# Replacements in a minibinder against a homing endonuclease

The target is a homing endonuclease LAGLIDADG domain-containing protein from a marine sediment metagenome.

Target sequence: MYEGITEIEWAQLATWLNSDGSISIQKSRPKRLGLTPIYRSRVAVSNTNRNVMDWLQTRFGGAVYLALRRPGHKPVLVWRCAAAERLALLKQALPYLIVKQDRASLAIRYEEAMTWNGKSEKGRRPSAIMPMVEQERREALYQQSLQLNRKGSVDGSY

Starting binder sequence: HKKYFDEEQGEKFSDKLMAKYDKKGKKKFKKLVKKYGLSKKEQKKLYRKLRRKAQKKIMKKQEKIVKKYQ

Predicted starting complex, target first:
Amino acid sequence: MYEGITEIEWAQLATWLNSDGSISIQKSRPKRLGLTPIYRSRVAVSNTNRNVMDWLQTRFGGAVYLALRRPGHKPVLVWRCAAAERLALLKQALPYLIVKQDRASLAIRYEEAMTWNGKSEKGRRPSAIMPMVEQERREALYQQSLQLNRKGSVDGSY
Amino acid sequence: HKKYFDEEQGEKFSDKLMAKYDKKGKKKFKKLVKKYGLSKKEQKKLYRKLRRKAQKKIMKKQEKIVKKYQ
């Protein structure tokens, strides 16, 4: 719930997402063999300016962390939208996005269509293996996300 | 380049730290709500305050690690 966030602030967030942000579906492989891939949507902004990152975290929640991208260079700050808030944030920001509307729409489809949450047995720790139909659905959305992000970037790695 | 705290490792480390501090914050929140009988409005203020404190601690830990690789 983003109570008190103004239209101007949503437009400012969208501008940061367009310029310095990433909206994607990500895939990671568990270290242990035989486990199914883990998929998740990701909404993030990277910048060295601490004031911007503090503002993002204060107004929109989520978390800020440091990353080194190059040896000997200044570390980059990354703000990342919290999992519980990503769907709502994407829907609110969507009308103000200029460049990444298709990526946001895809991530919204991913979040809205999620039918398996990894807790198939009443909130117990999830099985590491998801049903084949759901795995295929998530893989298809992941592949579409790769295609959309390829148009704007030569570096497909994180 | 494996010697550096790269973006993927930083994100994974941050996730583990956030989960750790979320657990600690949740325990502290429950104790304070029970001890002082906080209203719903007071609970929202306390939650935001504890979250800001946790974020500051996480940032300090990350800065220490990043400094090690510079």

All structures and binding effects described here are predicted by computation, and none is measured in an experiment.

## Glu7→Asp and Lys44→Asn

What happens when the starting binder receives Glu7→Asp in its first helix and Lys44→Asn in its second? Predicted binding is much stronger, and this design becomes the reference. The starting binder has no reliable placement on the target. Now Asp7 rests against target Ala67 and forms a salt bridge with target Arg69, while Asn44 only grazes target Glu3. The shorter acid may suit this site, but neither replacement is tested alone.

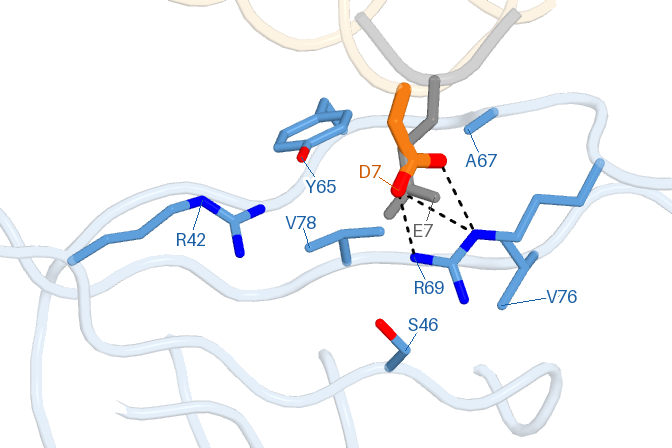
Binder Glu7→Asp, with the old side chain gray, the new one orange, and target residues including Ala67 and Arg69 blue. Throughout, dashed lines are the polar contacts of just the one model drawn; the discussion ignores those that don't recur across predictions.

## Asp7→Thr

How does the binder respond to Asp7→Thr? The modelled interaction gets weaker, so Asp7 stays. Threonine gives up the contacts with target Ala67 and Arg69 and only brushes target Arg42 and Tyr65. The lost salt bridge may matter in this pose, although binder Gln62 also loses its packing against target Leu66.

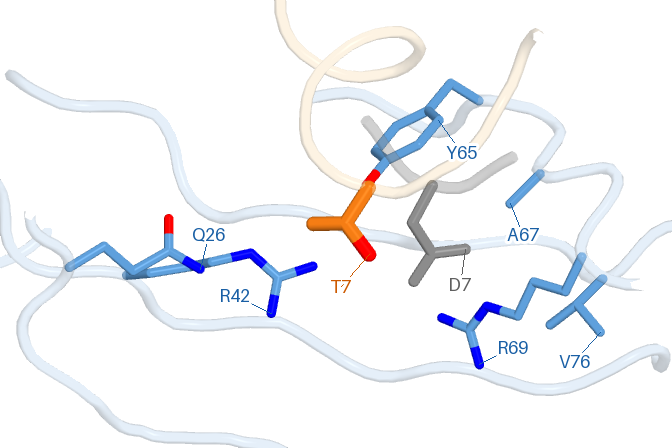
Binder Asp7→Thr with target Arg42, Tyr65, Ala67 and Arg69.

## Tyr69→Met

What does Tyr69→Met do near the end of the binder's second helix? It is predicted to be neutral and is not kept. Tyrosine lies against target Leu68, which methionine scarcely reaches. Binder Val66 also loses contact with that leucine, but binder Gln70 gains it, perhaps compensating.

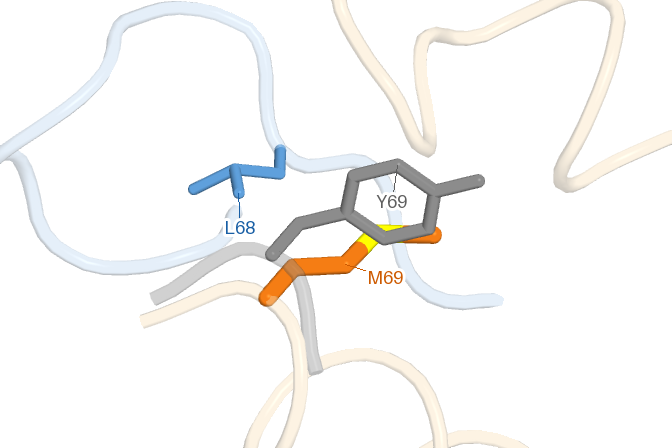
Binder Tyr69→Met beside target Leu68.

## Arg51→Phe

How does an aromatic ring fare in the second helix, with Arg51→Phe? The design comes out behind in the prediction. Arginine donates a hydrogen bond to the backbone of target Gly62, whereas phenylalanine can only lean against target Gln57 and Gly62. That packing seems a poor exchange for the polar bond, and Arg51 remains.

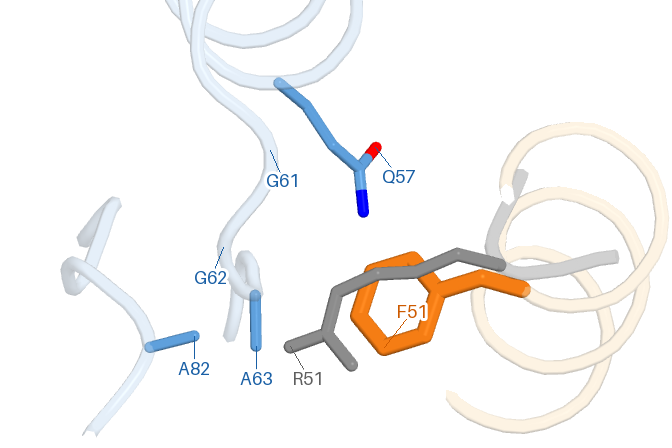
Binder Arg51→Phe with target Gln57, Gly61 and Gly62.

## Tyr47→Asn

What follows from Tyr47→Asn, one helical turn earlier? Predicted binding is about the same, and the reference stands. Tyrosine makes only a glancing contact with target Glu85, and asparagine has no lasting partner on the target. The large ring probably contributes little to the interface.

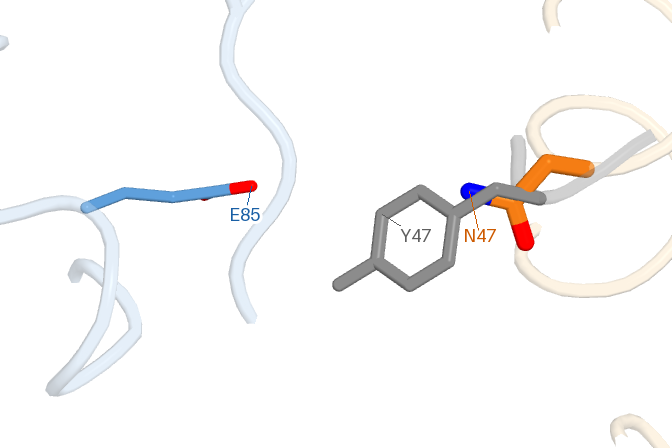
Binder Tyr47→Asn with target Glu85.

## Ser14→Phe

What is the effect of Ser14→Phe in the first helix? The modelled interaction gets stronger, and Phe14 joins the reference. Serine contacts target Tyr65 alone, while phenylalanine reaches both Tyr65 and Ala63, plausibly burying more of this strand's nonpolar surface. Elsewhere, binder Met59 settles against target Tyr65, and binder Tyr69 gains a backbone hydrogen bond with target Gly72. Binder Gln55 trades its hydrogen bond to target Val64 for one to Gln57.

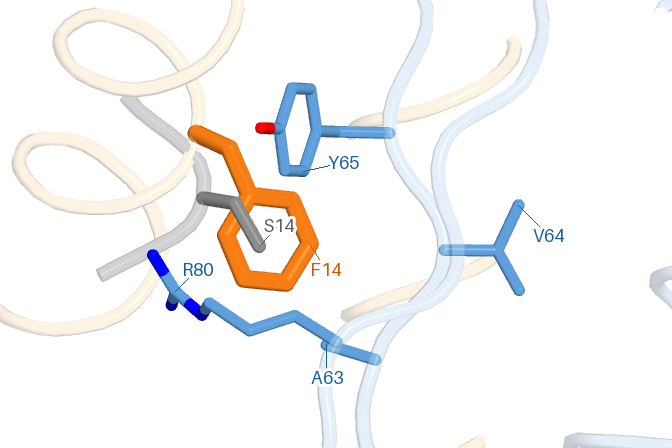
Binder Ser14→Phe with target Ala63, Val64, Tyr65 and Arg80.

## Val66→Lys

What does a positive charge do late in the second helix, through Val66→Lys? The replacement is predicted to be strongly deleterious and is dropped. Valine nestles against target Leu66 and Pro75, but with lysine the binder has no dependable pose. A long, charged side chain probably fits this hydrophobic patch poorly.

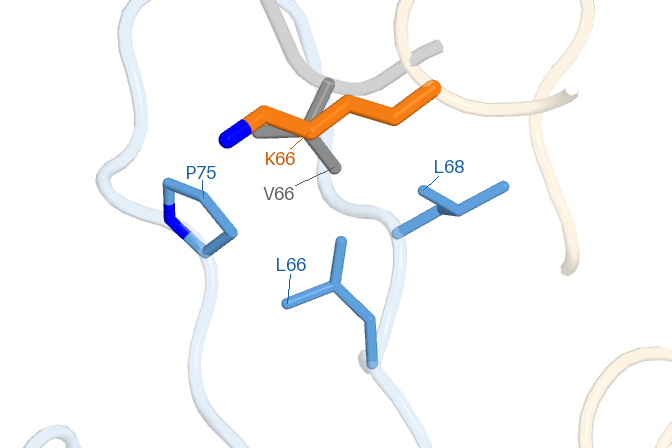
Binder Val66→Lys with target Leu66, Leu68 and Pro75.

## Tyr4→Leu

How does Tyr4→Leu fare in the binder's opening loop? Predicted binding is weaker, so Tyr4 stays. Tyrosine spans target Leu68 and Pro71, whereas leucine reaches only Leu68. The backbone bond between binder Tyr69 and target Gly72 also disappears. The longer tyrosine may help hold this target loop against both ends of the binder.

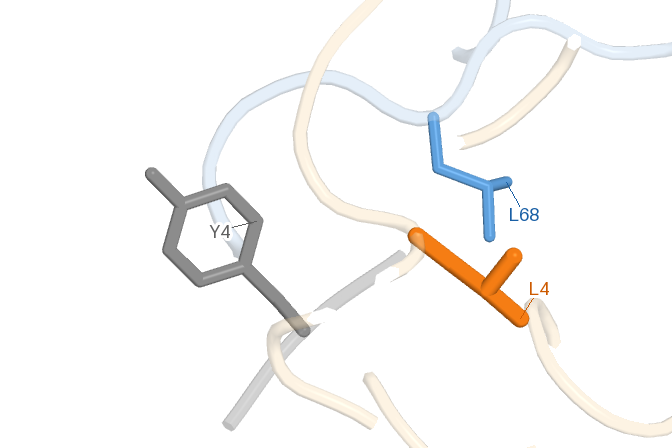
Binder Tyr4→Leu beside target Leu68, with the old binder laid onto the new pose.

## Phe14→Leu and Gln62→Leu

What if each helix receives a leucine, through Phe14→Leu and Gln62→Leu? This design falls far behind in the prediction and is set aside. It can no longer be placed reliably on the target. In the reference, Phe14 covers target Ala63 and Tyr65, while Gln62 lies against target Tyr65 and Leu66 and hydrogen-bonds to the Leu66 backbone. A leucine side chain supplies neither the ring nor that bond, and either loss could be responsible.

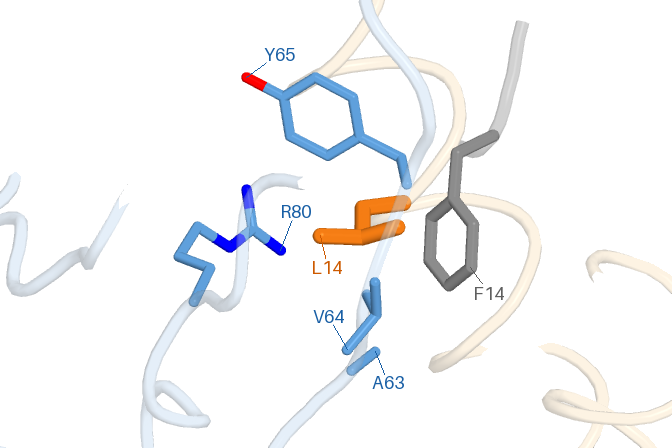
Binder Phe14→Leu with target Ala63, Tyr65 and Arg80.

## Gln55→Asn

What comes of shortening an amide in the second helix with Gln55→Asn? The replacement is predicted to be beneficial and enters the reference. Both amides hydrogen-bond to target Gln57. Glutamine also bonds to the backbone of target Gly62 and touches Ala63, whereas asparagine bonds to the backbone of target Val64. The shorter reach may seat the helix better against this strand. Binder Arg48 also gains a salt bridge with target Glu85, although binder Met59 loses contact with target Tyr65 and Leu77.

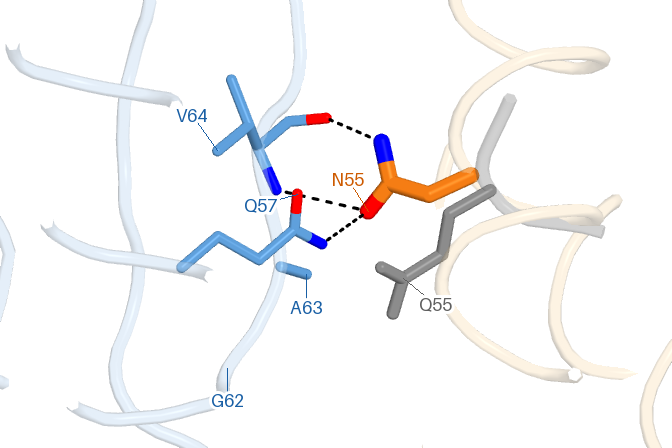
Binder Gln55→Asn with target Gln57, Gly62, Ala63 and Val64.

## Phe14→Ser and Arg52→Leu

How does Phe14→Ser combine with Arg52→Leu in the second helix? The modelled interaction gets weaker, and neither is kept. Serine retains contact with target Tyr65 but loses Ala63. Leucine presses against target Gln57, which arginine only skims, and binder Asn55 loses its hydrogen bond to that residue. The result fits the earlier preference for Phe14, though Leu52 may contribute too.

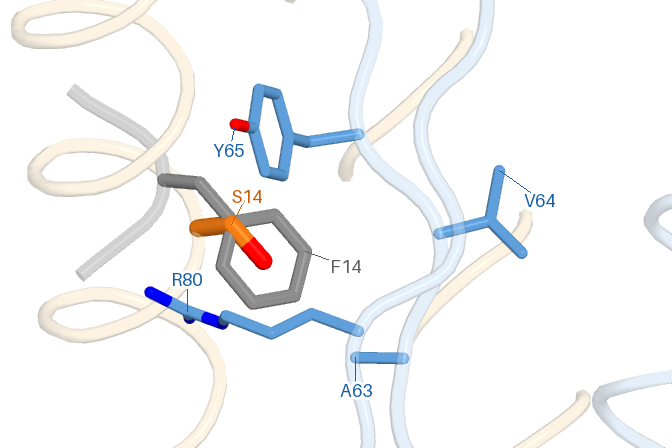
Binder Phe14→Ser with target Ala63, Val64 and Tyr65.

## Tyr4→Phe and Glu11→Asp

What do two conservative replacements do, Tyr4→Phe in the loop and Glu11→Asp in the first helix? Together they weaken predicted binding, leaving the reference unchanged. Tyrosine lies along target Leu68 through Pro71 and hydrogen-bonds to the Arg69 backbone. Phenylalanine, lacking the hydroxyl, hardly touches that loop. Aspartate preserves glutamate's salt bridges with target Arg42 and Arg80. The loop contacts are the more visible loss, but the two effects cannot be separated.

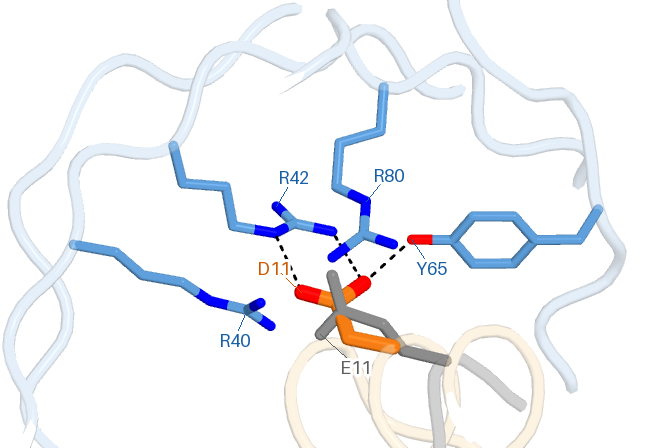
Binder Glu11→Asp with target Arg40, Arg42, Tyr65 and Arg80.

## Glu11→Lys

What happens when Glu11→Lys reverses this position's charge? Predicted binding is much weaker, and Glu11 stays. Lysine still rests on target Tyr65, but the salt bridges with target Arg42 and Arg80 are gone. These arginines apparently favor an acidic partner and may repel a basic one.

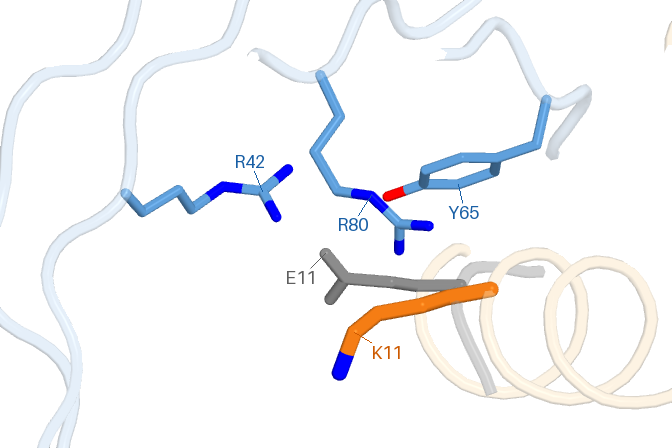
Binder Glu11→Lys with target Arg42, Tyr65 and Arg80.

## Glu11→Asn and Tyr69→Leu

How does the uncharged replacement Glu11→Asn fare alongside Tyr69→Leu? The pair comes out behind in the prediction and is dropped. Asparagine touches target Tyr65 and hydrogen-bonds to Arg80, but cannot form glutamate's salt bridges. Leu69 keeps contact with target Leu68 while losing Pro71 and the backbone bond with Gly72. Both sites plausibly share the cost.

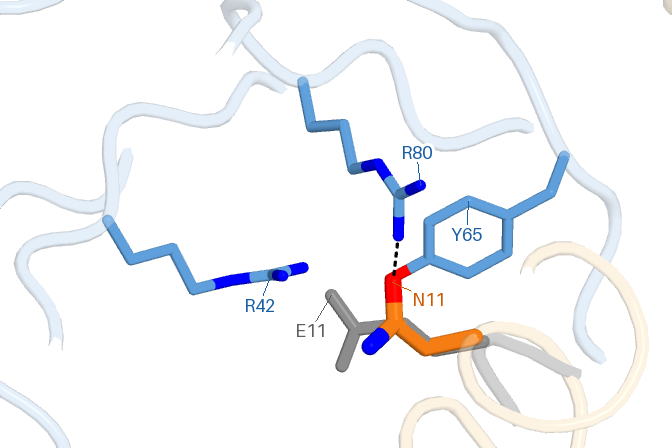
Binder Glu11→Asn with target Arg42, Tyr65 and Arg80.

## Glu63→His

What does Glu63→His do in the second helix? The modelled interaction gets much weaker, so Glu63 remains. Glutamate forms a salt bridge with target Arg50, whereas the mostly uncharged histidine lies against target Leu66. The new packing does not appear to make up for the lost charge pair.

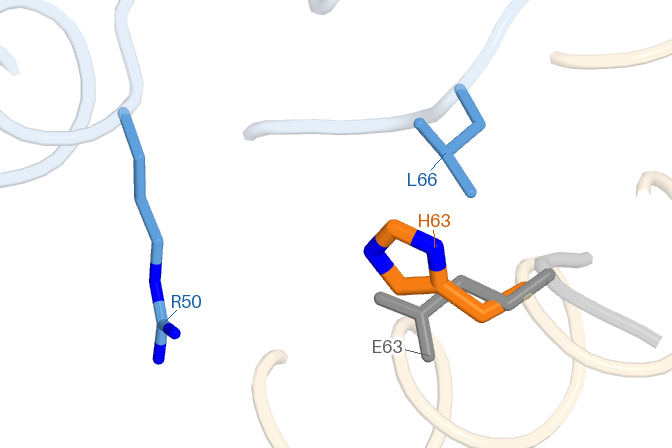
Binder Glu63→His with target Arg50 and Leu66.

## Asp6→Lys

What follows from Asp6→Lys, a charge reversal in the opening loop? It is predicted to be deleterious and is not adopted. Both side chains merely graze target Ala67 and Leu68, with lysine also brushing Arg69, so direct contacts explain little. The cost may be indirect, since binder Tyr4 and Val66 lose their packing against target Leu68, even as binder Phe5 gains it.

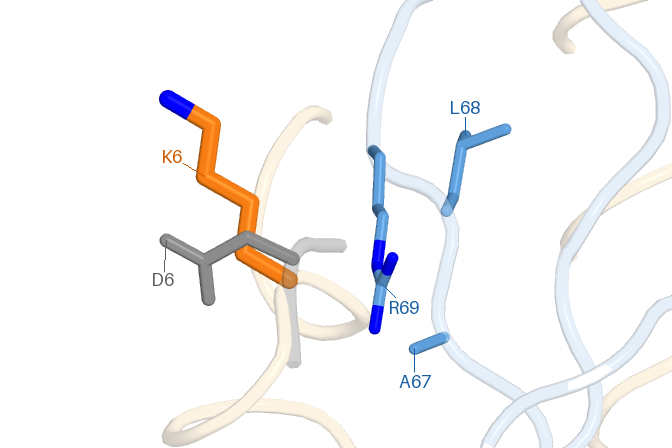
Binder Asp6→Lys with target Ala67, Leu68 and Arg69.

## Arg48→Lys and Glu63→Arg

How do Arg48→Lys and Glu63→Arg act together in the second helix? This design lands far behind the reference in the prediction and is discarded. Lys48 keeps the positive charge but loses the salt bridge with target Glu85, only skimming target Met1. Arg63 puts a positive charge near target Arg50, probably turning attraction into repulsion. The share due to each replacement is unknown.

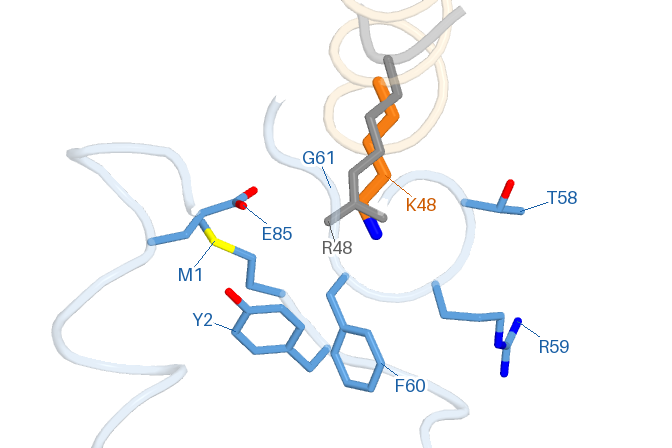
Binder Arg48→Lys with target residues including Met1 and Glu85.

## Asp7→Val

What does the nonpolar replacement Asp7→Val do in the first helix? Predicted binding is essentially unchanged, and Asp7 is retained. In the current reference, aspartate touches and hydrogen-bonds to target Tyr65, with no salt bridge to Arg69. Valine keeps the packing, while binder Glu11 gains a hydrogen bond to that tyrosine. This altered setting may explain why valine is tolerated here although threonine is not in the earlier design.

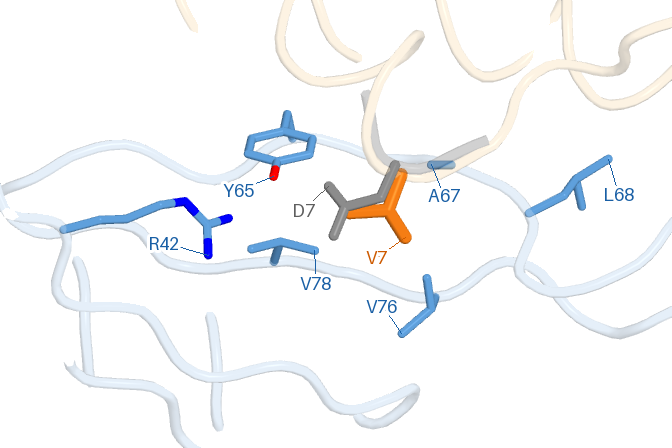
Binder Asp7→Val with target Arg42, Tyr65 and Ala67.

## Glu11→Asp and Arg48→Lys

What if both charges are preserved on shorter side chains, with Glu11→Asp and Arg48→Lys? Predicted binding is much weaker, and neither is kept. Asp11 still pairs with target Arg42 and Arg80, but Lys48 loses target Glu85 and finds no stable partner. The backbone bond between binder Tyr69 and target Gly72 also goes. Each replacement appears in another weakened design, but never alone, so neither can be singled out.

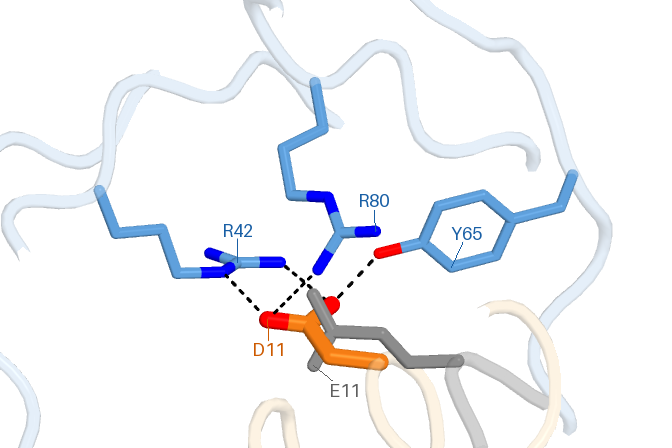
Binder Glu11→Asp with target Arg42, Tyr65 and Arg80.

## The resulting design and the target's preferences

The best design overall carries Glu7→Asp, Ser14→Phe, Lys44→Asn and Gln55→Asn. Its predicted binding is much stronger than that of the starting binder, and its interface is modelled with confidence.

Final binder sequence: HKKYFDDEQGEKFFDKLMAKYDKKGKKKFKKLVKKYGLSKKEQNKLYRKLRRKANKKIMKKQEKIVKKYQ

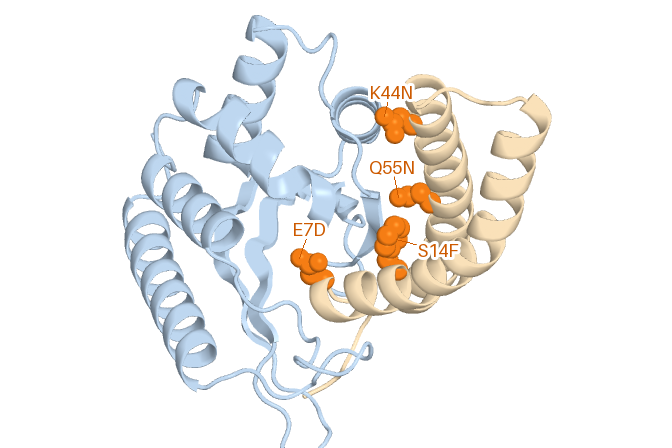
The whole final complex, with the target pale blue, the binder pale orange and side chains that differ from the start as orange spheres.

The predictions favor a binder that covers the target's strand and loop from Ala63 to Gly72. On the binder, this means an aromatic Phe14 over target Ala63 and Tyr65, nonpolar Met59 and Val66 beside target Leu66, and Tyr4 along the loop. The amides of binder Asn55 and Gln62 hydrogen-bond to the strand's backbone, while binder Phe5 and Tyr69 bond through their own backbones to target Leu68 and Gly72.

Around this surface, the predictions favor complementary charges. The clearest cases are binder Glu11 facing target Arg42 and Arg80, and binder Glu63 facing target Arg50. Binder Asp15 also pairs with target Arg80, and binder Arg48 with target Glu85, though neither is tested alone. Arginine is preferred to phenylalanine at binder position 51, while positions 7, 47 and 69 each tolerate a replacement in at least one setting.

The predictions argue against lysine at binder positions 6, 11 and 66, against losing the acid at 63, and against trimming Tyr4. Even replacements that preserve charge deserve caution, because side-chain length and shape also appear to matter.